Designing an antibody against a grass Rad60/SUMO-like domain

The starting design was an antibody Fv, a paired heavy and light variable domain, set against a Rad60/SUMO-like domain-containing protein from the grass family, Poaceae.

Target sequence: MITLKVLDNEGRRAVHTMRTSDKLQALMDAYYAKASDVTYGTGTFMFDGSVRLRGCKTPADLDLNDGDEIEFYETQVGGGRGCA

Starting design: VH: EVQLQQSGPELVQPGASVKISCKTSGYTFNLFRVHWVKQSHGKSLEWIGGILFKPGRTSYKQSFKDKATLTVDKSSSTAYMELNSLTSEDSAVYYCATIGHYYWGQGTLVTVSA VL: DILLTQSPAILSVSPGERVSFSCRASQSVNDDVHWFQQRINGSPRLLIEYELKAASGIPSRFSGSGSGTDFTLTINSVESEDIADYYCQQLKRKRQTFGSGTKLEIK

The two are predicted to dock like this:
């Protein structure tokens, strides 16, 4: 189990505890449920400002550790499909 | 839209220090991470480190820990990199970049002359 | 660190030709390879993001392929504006590394 922190431009801080084998979609869904002023699916989750999180990936896939911070941006970046 | 504007070129003597700025605009400064990259003439890009505007947390490539210092000024949405004890090996173009490397500054040329 | 080796160092082709750029990683990076274009005196520009998809606004002549340790950037029909250096990048292990680069020259 690891705990990840989602930080956004509004100063909101959402924490999510998950297994390193669980899909990151759960973290994204939990963030959107808490951020009622943000339309579902309209933002971008980044680790370390350089790695875009994709919902079908796991913390293990991205070598995420307990206490790592995920940055949420209210704008979409990237031109590729997600996890097909 | 996100824009990154870097300070102008620097010509400095060996042993001096230089401080490069990267002004960010088009988003709030509450939660932005800026990365710095070195490119020596005719060579590839090399990651130096990164800094999160709030709370100013840094990470460095090991080889740059004693060379570079990253800071931010939240009030001006500006990130800074200071390079100390300059040698000719530090002559390079330095870039700032953010948001998955989709946005890059224009680069700052640092020339260290004897 | 994961080393990225690009070959060849220089490609010289005529307009309209198909070219391929090679990037080899010292260990598997799955599909987490980015490709960048850097024109003379320009900043790097993201061409291909992970999952081998072109970044927004990139011409369709650019494509990426490969997996594991071997990756390829392809330009189907080279144009004179494609004169640039091309770099691959990996983001696995929370640290960025860039390839050695390949210079594209147009005859």
């Amino acid at each position: 189990m690891i705990t990840l922190k989602v930080l956004d431009n509004e100063g909101r801080r959402a924490v999510h505890t998950m297994r390193t084998s669980d899909k990151l979609q759960a973290l994204m869904d939990a963030y959107y449920a808490k951020a009622s002023d943000v339309t579902y699916g309209t933002g971008t989750f980044m680790f370390d400002g350089s790695v875009r999180l994709r919902g079908c990936k796991t913390p293990a896939d991205l070598d995420l550790n307990d206490g790592d911070e995920i940055e949420f941006y209210e704008t979409q970046v990237g031109g590729g499909r997600g996890c097909a | 839209e996100v824009q990154l504007q870097q300070s102008g070129p620097e010509l400095v003597q060996p042993g001096a220090s230089v401080k490069i700025s990267c002004k960010t605009s088009g988003y709030t400064f509450n939660l932005f991470r800026v990365h710095w990259v070195k490119q020596s003439h005719g060579k590839s890009l090399e990651w130096i480190g990164g800094i999160l505007f709030k709370p100013g947390r840094t990470s460095y490539k090991q080889s740059f820990k004693d060379k570079a210092t990253l800071t931010v000024d939240k009030s001006s949405s500006t990130a800074y990199m200071e390079l100390n004890s300059l040698t000719s090996e530090d002559s390079a173009v330095y870039y700032c970049a953010t948001i998955g490397h989709y946005y890059w500054g224009q680069g700052t040329l640092v020339t260290v002359s004897a | 660190d994961i080393l990225l080796t690009q070959s060849p160092a220089i490609l010289s082709v005529s307009p309209g030709e198909r070219v391929s750029f090679s990037c080899r990683a010292s260990q598997s990076v799955n599909d987490d390879v980015h490709w960048f274009q850097q024109r003379i005196n320009g900043s790097p520009r993201l061409l291909i993001e992970y999952e081998l998809k072109a970044a927004s606004g990139i011409p369709s002549r650019f494509s990426g392929s490969g997996s594991g340790t071997d990756f390829t950037l392809t330009i189907n029909s080279v144009e004179s504006e494609d004169i640039a250096d091309y770099y691959c990048q990996q983001l696995k292990r929370k640290r960025q590394t860039f390839g050695s680069g390949t210079k594209l020259e147009i005859k």

All structures and outcomes here were computed, so every statement about binding is a prediction and not a measurement. Numbering runs sequentially along each chain, without a standard antibody scheme. Antibody residues are labelled heavy or light, and all others belong to the target.

The heavy chain lay across the target's strands near Leu7, Glu71 and Tyr73 and met the loop at Asp48 and Gly49. The light chain formed salt bridges with target residues including Arg52, Arg54 and Asp68, and reached the glycine-rich tail. Each mutant was made from the working design, the best so far, and compared with it.

The first mutant changed heavy threonine 28 to phenylalanine and light leucine 91 to methionine. The threonine had grazed target Asn9, and the leucine had packed against Ser50 and Val51. The mutant was predicted to engage the target about as strongly as the start, which was retained. Methionine made the same contacts and phenylalanine only brushed Thr75, so neither appeared to add much.

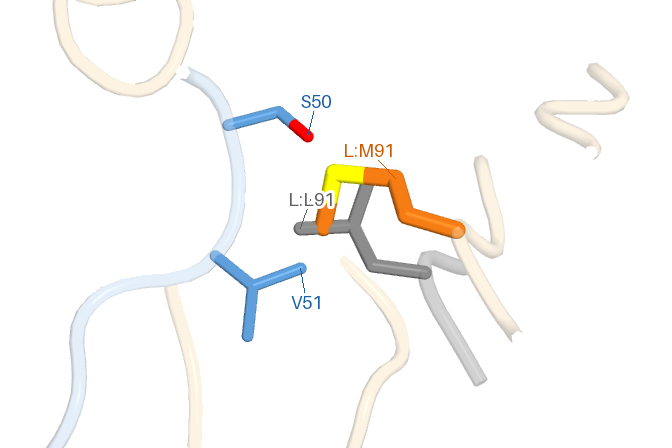
Light leucine 91 to methionine by target Ser50 and Val51, with the old side chain gray, the new one orange and target residues blue. Here and below, any dashes link polar atoms that lie close in one sampled model; the description keeps to bonds found in a majority of the models.

Next came heavy arginine 33 to tyrosine with light serine 56 to glycine. The arginine had formed salt bridges with target Asp48 and Glu71, while the serine had no steady contact. The predicted effect was favorable, and both were kept. Tyr33 packed against Asp48, Gly49 and Glu71, and Gly56 skimmed the tail. A flat ring may suit this acidic patch better than a flexible charge, although the mutations were not separated.

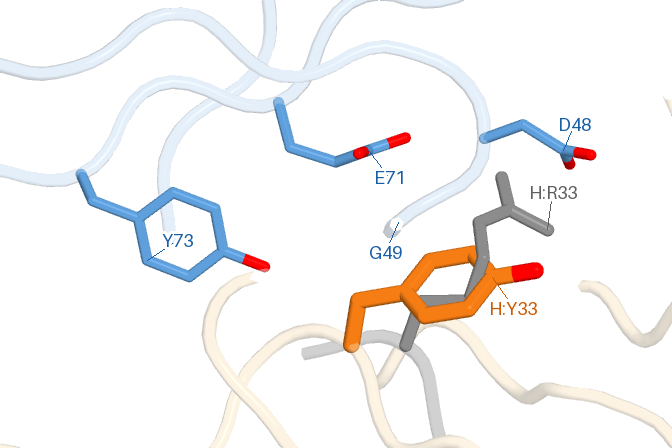
Heavy arginine 33 to tyrosine near target Asp48, Gly49 and Glu71.

Heavy isoleucine 99 to arginine was combined with light leucine 91 to threonine and light lysine 94 to arginine. In that order, the old residues had touched target Tyr73 and Val77, touched Val51, and hydrogen-bonded to Asp48. Relative to the working design, this mutant was predicted to bind better, and all three were carried forward. The pose shifted, with Arg99 packing against Met46, Gly49 and Tyr73 and hydrogen-bonding to the Thr75 backbone. Thr91 met Ser50, and Arg94 grazed Phe47 and Asp48. Arginine's reach may have mattered, but the credit could not be divided.

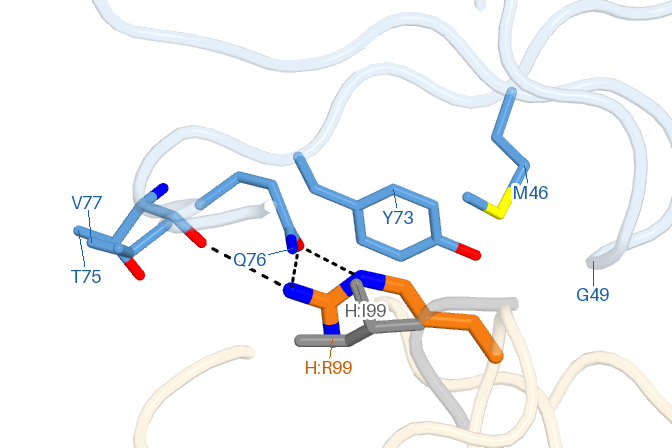
Heavy isoleucine 99 to arginine among target Met46, Gly49, Tyr73 and Thr75.

Heavy leucine 52, which packed against target Glu71, was changed to isoleucine. In the model this seemed to hurt, and it was dropped. Isoleucine still touched Glu71, but light Glu49 lost its salt bridge to Arg52. The local contacts did not explain the result.

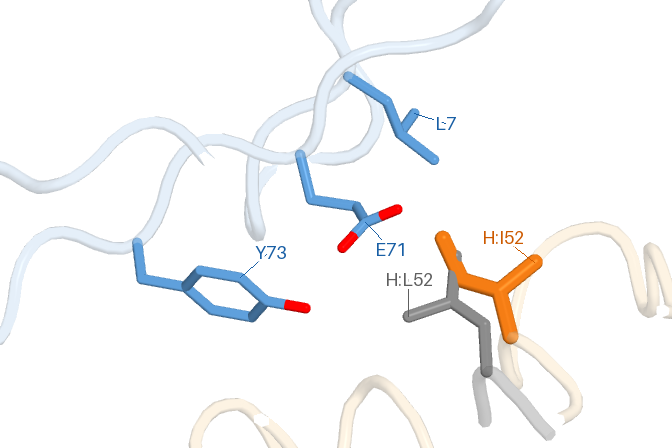
Heavy leucine 52 to isoleucine near target Leu7, Glu71 and Tyr73.

Another mutant joined heavy leucine 31 to lysine, heavy tyrosine 102 to leucine and light arginine 93 to lysine. Leu31 had packed against target Leu7, Asp8, Glu71 and Tyr73, Tyr102 had been peripheral, and Arg93 had touched Phe47 and paired with Asp68. One would expect far weaker binding from this mutant, which was discarded. Lys31 had no steady contact, Leu102 met Val77, and Lys93 only brushed Val51. Losing the leucine's nonpolar packing was one plausible cause.

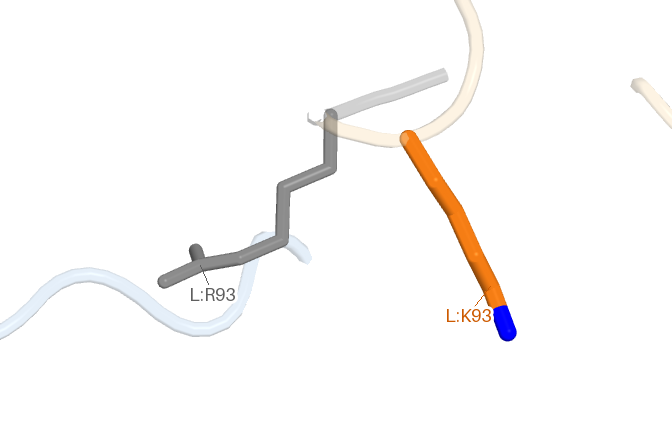
Light arginine 93 to lysine, with the old binder laid onto the new pose and no target residue close enough to draw.

Heavy tyrosine 33, by then hydrogen-bonded to target Asp48 and packed against Gly49, was changed to proline. The mutant was predicted to engage the target much less strongly and was set aside. The model could not place it reliably. Proline lacks the ring's reach and constrains the backbone, either of which could have unsettled the loop.

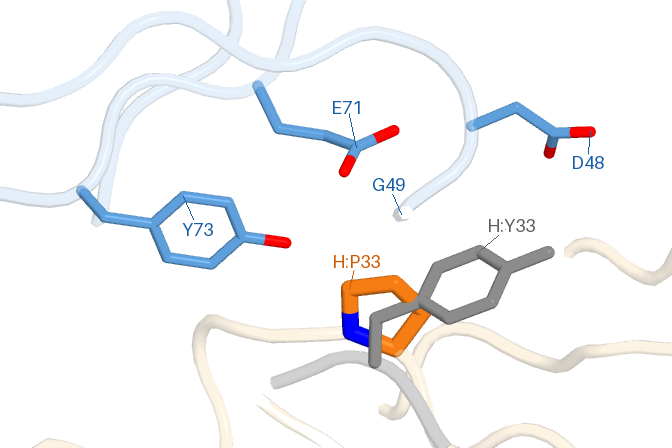
Heavy tyrosine 33 to proline, laid onto the earlier pose near target Asp48, Gly49 and Glu71.

Light leucine 52, resting on target Gly80 and Arg81, was changed to tyrosine. The computed effect on binding was favorable, and the tyrosine joined the working design. It packed against Arg81, whose backbone gained a hydrogen bond from light Asp31. Aromatic rings pair well with arginine's flat, charged end, which may have steadied the tail.

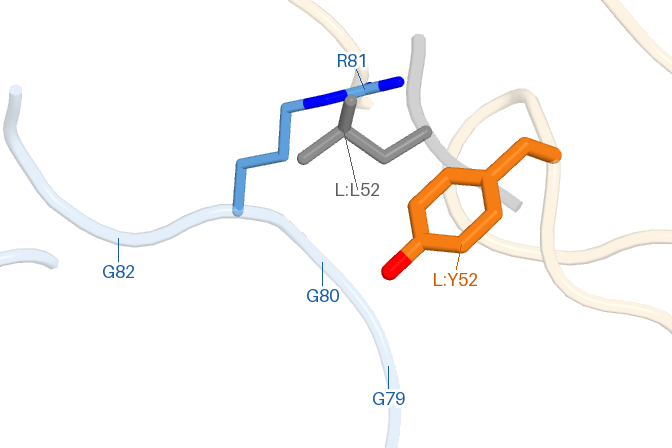
Light leucine 52 to tyrosine beside target Gly80 and Arg81.

Heavy glycine 100 to leucine came with light glutamate 49 to asparagine. The glycine had made a backbone hydrogen bond with target Gly49, and the glutamate had grazed Gly78. The mutant was predicted to bind far worse and was dropped. Leu100 kept that bond and added packing on Met46 and Ser50, while Asn49 brushed Val77, but light Glu51 lost its salt bridge to Arg81. Added bulk or lost charge may have disturbed the fit.

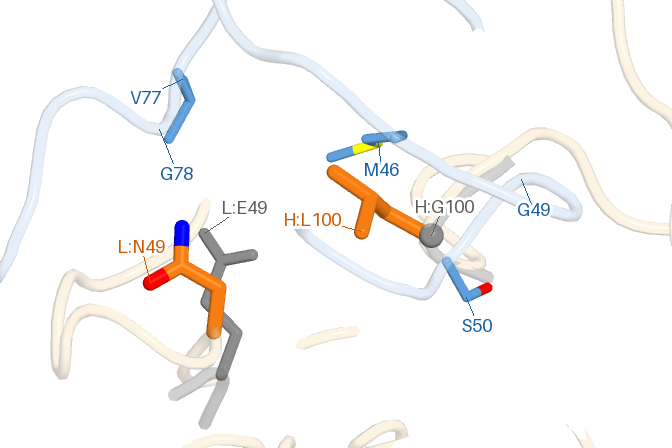
Heavy glycine 100 to leucine and light glutamate 49 to asparagine near target Met46, Gly49, Ser50 and Val77.

Heavy proline 55 to tyrosine was paired with heavy arginine 57 to serine. Both old residues had touched target Glu69, the arginine through a salt bridge. The changes seemed to help predicted binding, and both were adopted. Tyr55 packed against Leu7, Gly11 and Arg13 and hydrogen-bonded to the backbone of Asp8 and Gly11, while Ser57 hydrogen-bonded to Glu69. Together they apparently extended the interface without giving up Glu69.

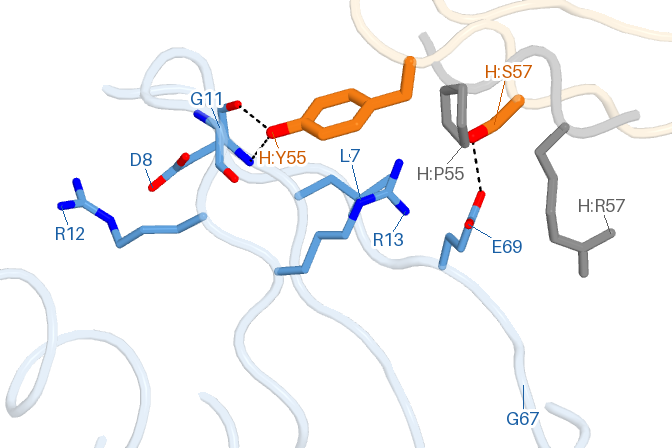
Heavy proline 55 to tyrosine and arginine 57 to serine near target Leu7, Gly11, Arg13 and Glu69.

Heavy histidine 101 to phenylalanine accompanied light arginine 93 to lysine. The histidine had hydrogen-bonded to target Ser50, and the arginine now lay against Leu62. One would expect about equally tight binding, so the working design stood. Phe101 barely reached Ser50, but Lys93 gained a salt bridge with Asp63, perhaps an even trade.

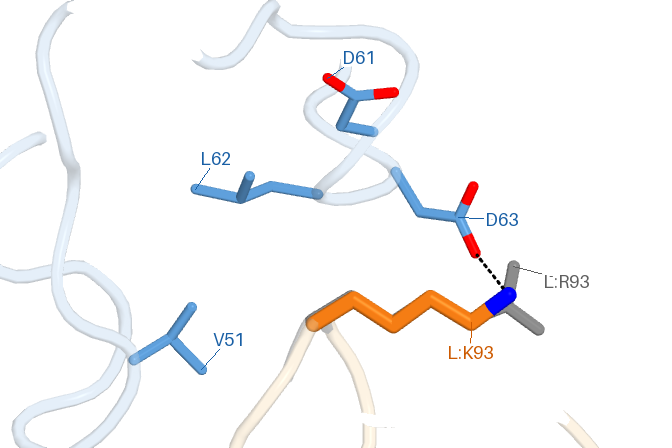
Light arginine 93 to lysine beside target Leu62 and Asp63.

Light tyrosine 50 to tryptophan was tried with light glutamate 51 to asparagine. The tyrosine had covered target Gly78 to Gly80, and the glutamate had paired with Arg81. The mutant was modelled as engaging the target about as strongly and was not adopted. Trp50 packed against Arg52, Gly79 and Gly80, while Asn51 lost contact. The larger ring may have offset the missing salt bridge.

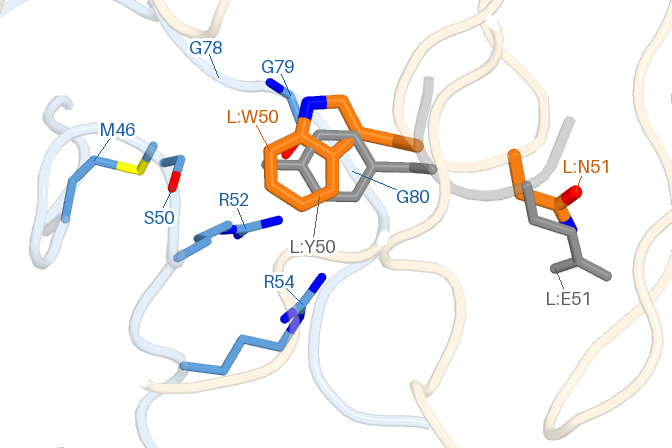
Light tyrosine 50 to tryptophan and glutamate 51 to asparagine near target Arg52, Gly79 and Gly80.

Heavy serine 59 to arginine came with light lysine 92 to histidine. The serine had hydrogen-bonded to target Asp48, and the lysine had skimmed Val51, Asp61 and Leu62. The predicted effect was neutral, and neither was kept. Arg59 formed salt bridges with Asp48 and Asp68, and His92 stayed marginal. Contacts lost by heavy Tyr33, His35 and Tyr55 may have cancelled any gain.

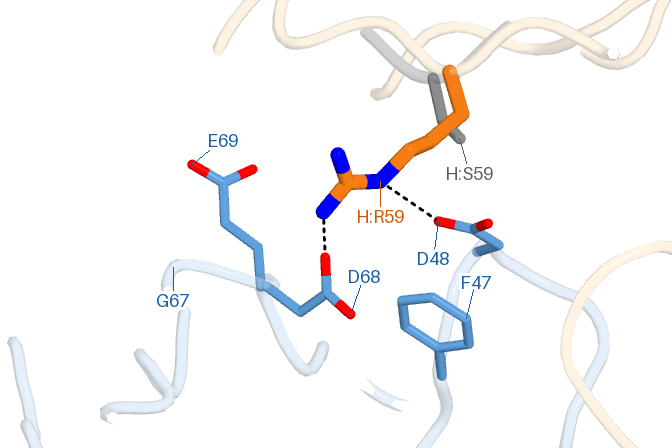
Heavy serine 59 to arginine near target Asp48 and Asp68.

Heavy tyrosine 33 to arginine, a reversal, was combined with light lysine 53 to phenylalanine. The tyrosine had packed against target Asp48, Gly49 and Glu71, and the lysine had grazed Gly79. Relative to the working design, this mutant was expected to bind far worse, and it was discarded. No dependable pose emerged. The result fitted a preference for tyrosine at heavy 33, though the phenylalanine could have contributed.

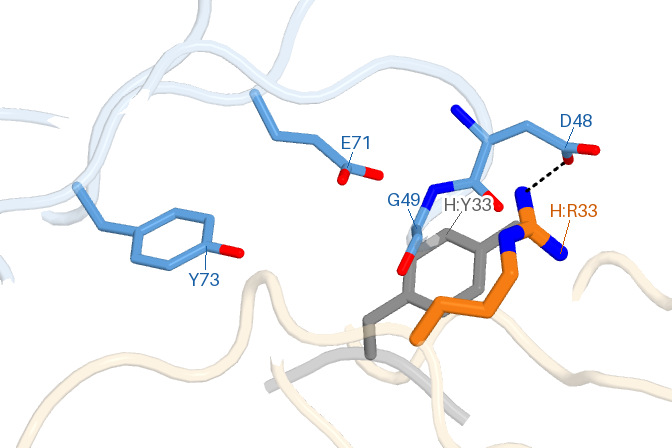
Heavy tyrosine 33 to arginine near target Asp48, Gly49 and Glu71.

Light tyrosine 52, packed against target Arg81, was returned to leucine. The change seemed to hurt predicted binding badly, so the tyrosine stayed. Leucine still touched Arg81, but heavy His35 and Tyr55 lost hydrogen bonds. Tested alone in both directions, the ring appeared to offer something that nonpolar contact by itself did not.

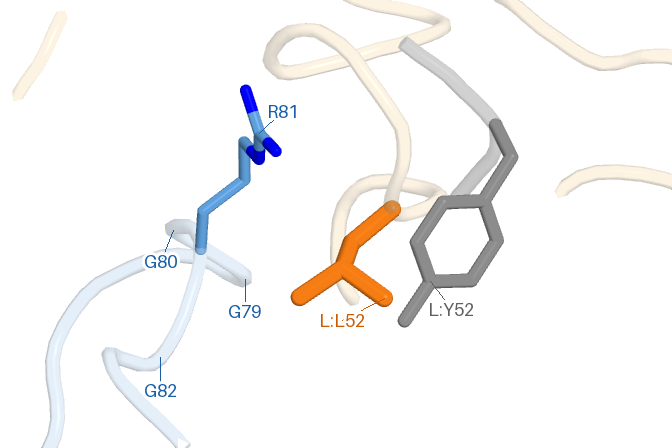
Light tyrosine 52 to leucine beside target Arg81.

Heavy arginine 99, lying against target Met46, Tyr73 and Val77, was changed to phenylalanine. One would expect much weaker binding, and the arginine was retained. Phenylalanine kept Tyr73 and Val77 but missed Met46, as isoleucine had. The site seemed to favor a long, flexible side chain with a polar tip.

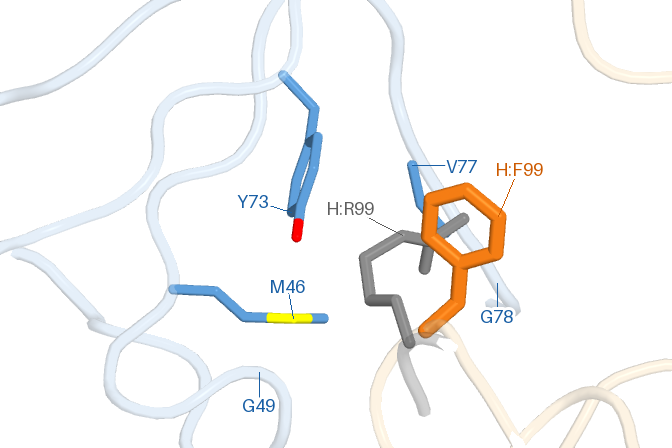
Heavy arginine 99 to phenylalanine among target Met46, Tyr73 and Val77.

Heavy histidine 101 to leucine was paired with light tyrosine 50 to histidine. The old residues had hydrogen-bonded to target Ser50 and covered the tail glycines, respectively. The mutant was predicted to engage the target far less strongly and was dropped. Leu101 had no steady contact, and His50 touched Arg52 and Gly80. Since phenylalanine and tryptophan had been tolerated at these sites, heavy 101 may need a ring, or light 50 a large one.

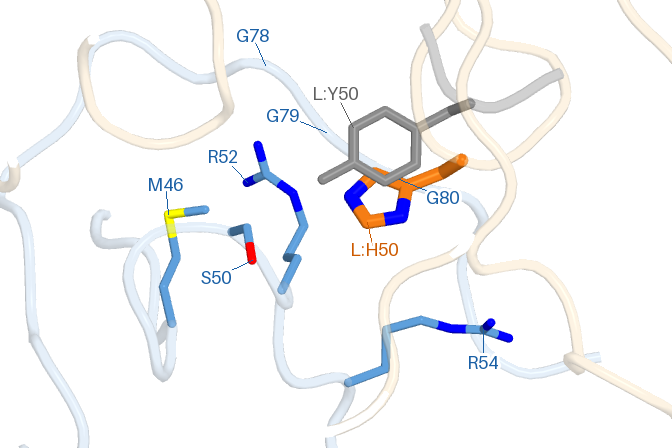
Light tyrosine 50 to histidine near target Arg52 and Gly78 to Gly80.

Heavy asparagine 30 to tryptophan came with heavy serine 57 to aspartate. The asparagine had touched target Asn9 and Glu74, and the serine had hydrogen-bonded to Glu69. The computed effect was strongly detrimental, and neither was kept. Trp30 held only Asn9 and lost a hydrogen bond to it, while Asp57 put a negative charge beside Glu69. Repulsion probably contributed.

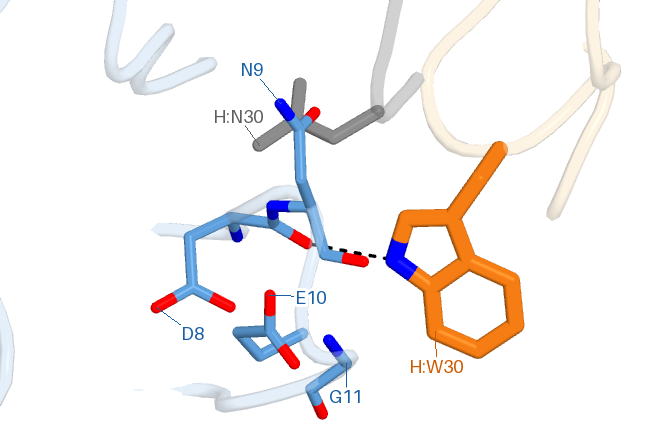
Heavy asparagine 30 to tryptophan near target Asn9, with the old binder laid onto the new pose.

Heavy serine 57 to arginine was combined with light tyrosine 52 to serine. The old residues had hydrogen-bonded to target Glu69 and packed against Arg81, respectively. This mutant was predicted to bind far worse and was set aside. Arg57 touched Glu69 without a salt bridge, and Ser52 had no steady contact. Removing the ring could have sufficed, although the arginine was not tested alone.

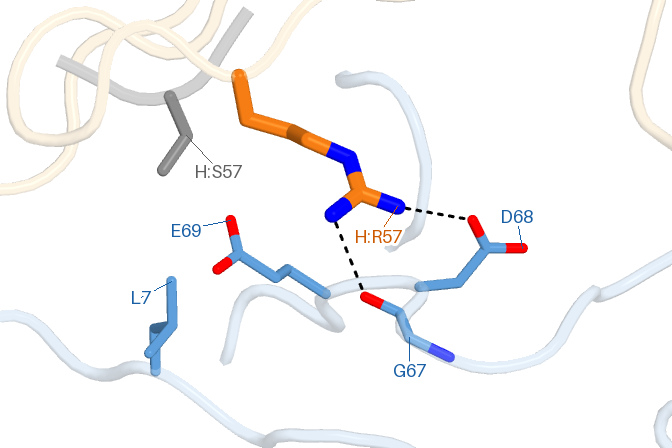
Heavy serine 57 to arginine near target Glu69.

The best design overall was therefore the one made by adding heavy Tyr55 and Ser57. It also carried heavy Tyr33 and Arg99 and light Tyr52, Gly56, Thr91 and Arg94. It was predicted to bind far better than the start, with a confidently modelled interface.

Final design: VH: EVQLQQSGPELVQPGASVKISCKTSGYTFNLFYVHWVKQSHGKSLEWIGGILFKYGSTSYKQSFKDKATLTVDKSSSTAYMELNSLTSEDSAVYYCATRGHYYWGQGTLVTVSA VL: DILLTQSPAILSVSPGERVSFSCRASQSVNDDVHWFQQRINGSPRLLIEYEYKAAGGIPSRFSGSGSGTDFTLTINSVESEDIADYYCQQTKRRRQTFGSGTKLEIK

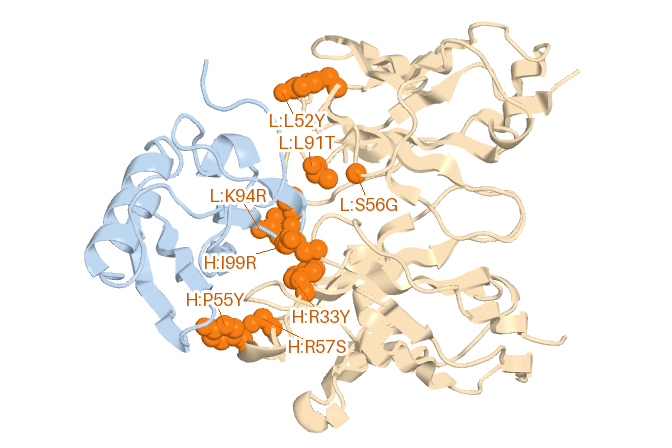
The final complex, with the target pale blue, the binder pale orange and side chains that differ from the start as orange spheres.

The predictions favored tyrosine at light 52 against target Arg81 and arginine at heavy 99 across Met46, Tyr73 and Val77, the preferences best isolated by single mutations, along with leucine over isoleucine at heavy 52. They also favored tyrosine at heavy 33 over Asp48 and Gly49. With support only from combined mutations, they favored tyrosine at heavy 55 near Leu7 and Arg13, a small neutral hydrogen-bonding residue at heavy 57 facing Glu69, and a large aromatic at light 50 along the tail. Light Asp31 and Asp32 complemented target Arg54, and light Arg94 paired with Asp68.

The predictions argued against proline at heavy 33 and, less certainly, against lysine at heavy 31, bulk at heavy 100 and an acid facing Glu69. Extra salt bridges did not reliably help. In the model, this target favored well-placed aromatic rings and side chains that reached its surface without disturbing the contacts around them.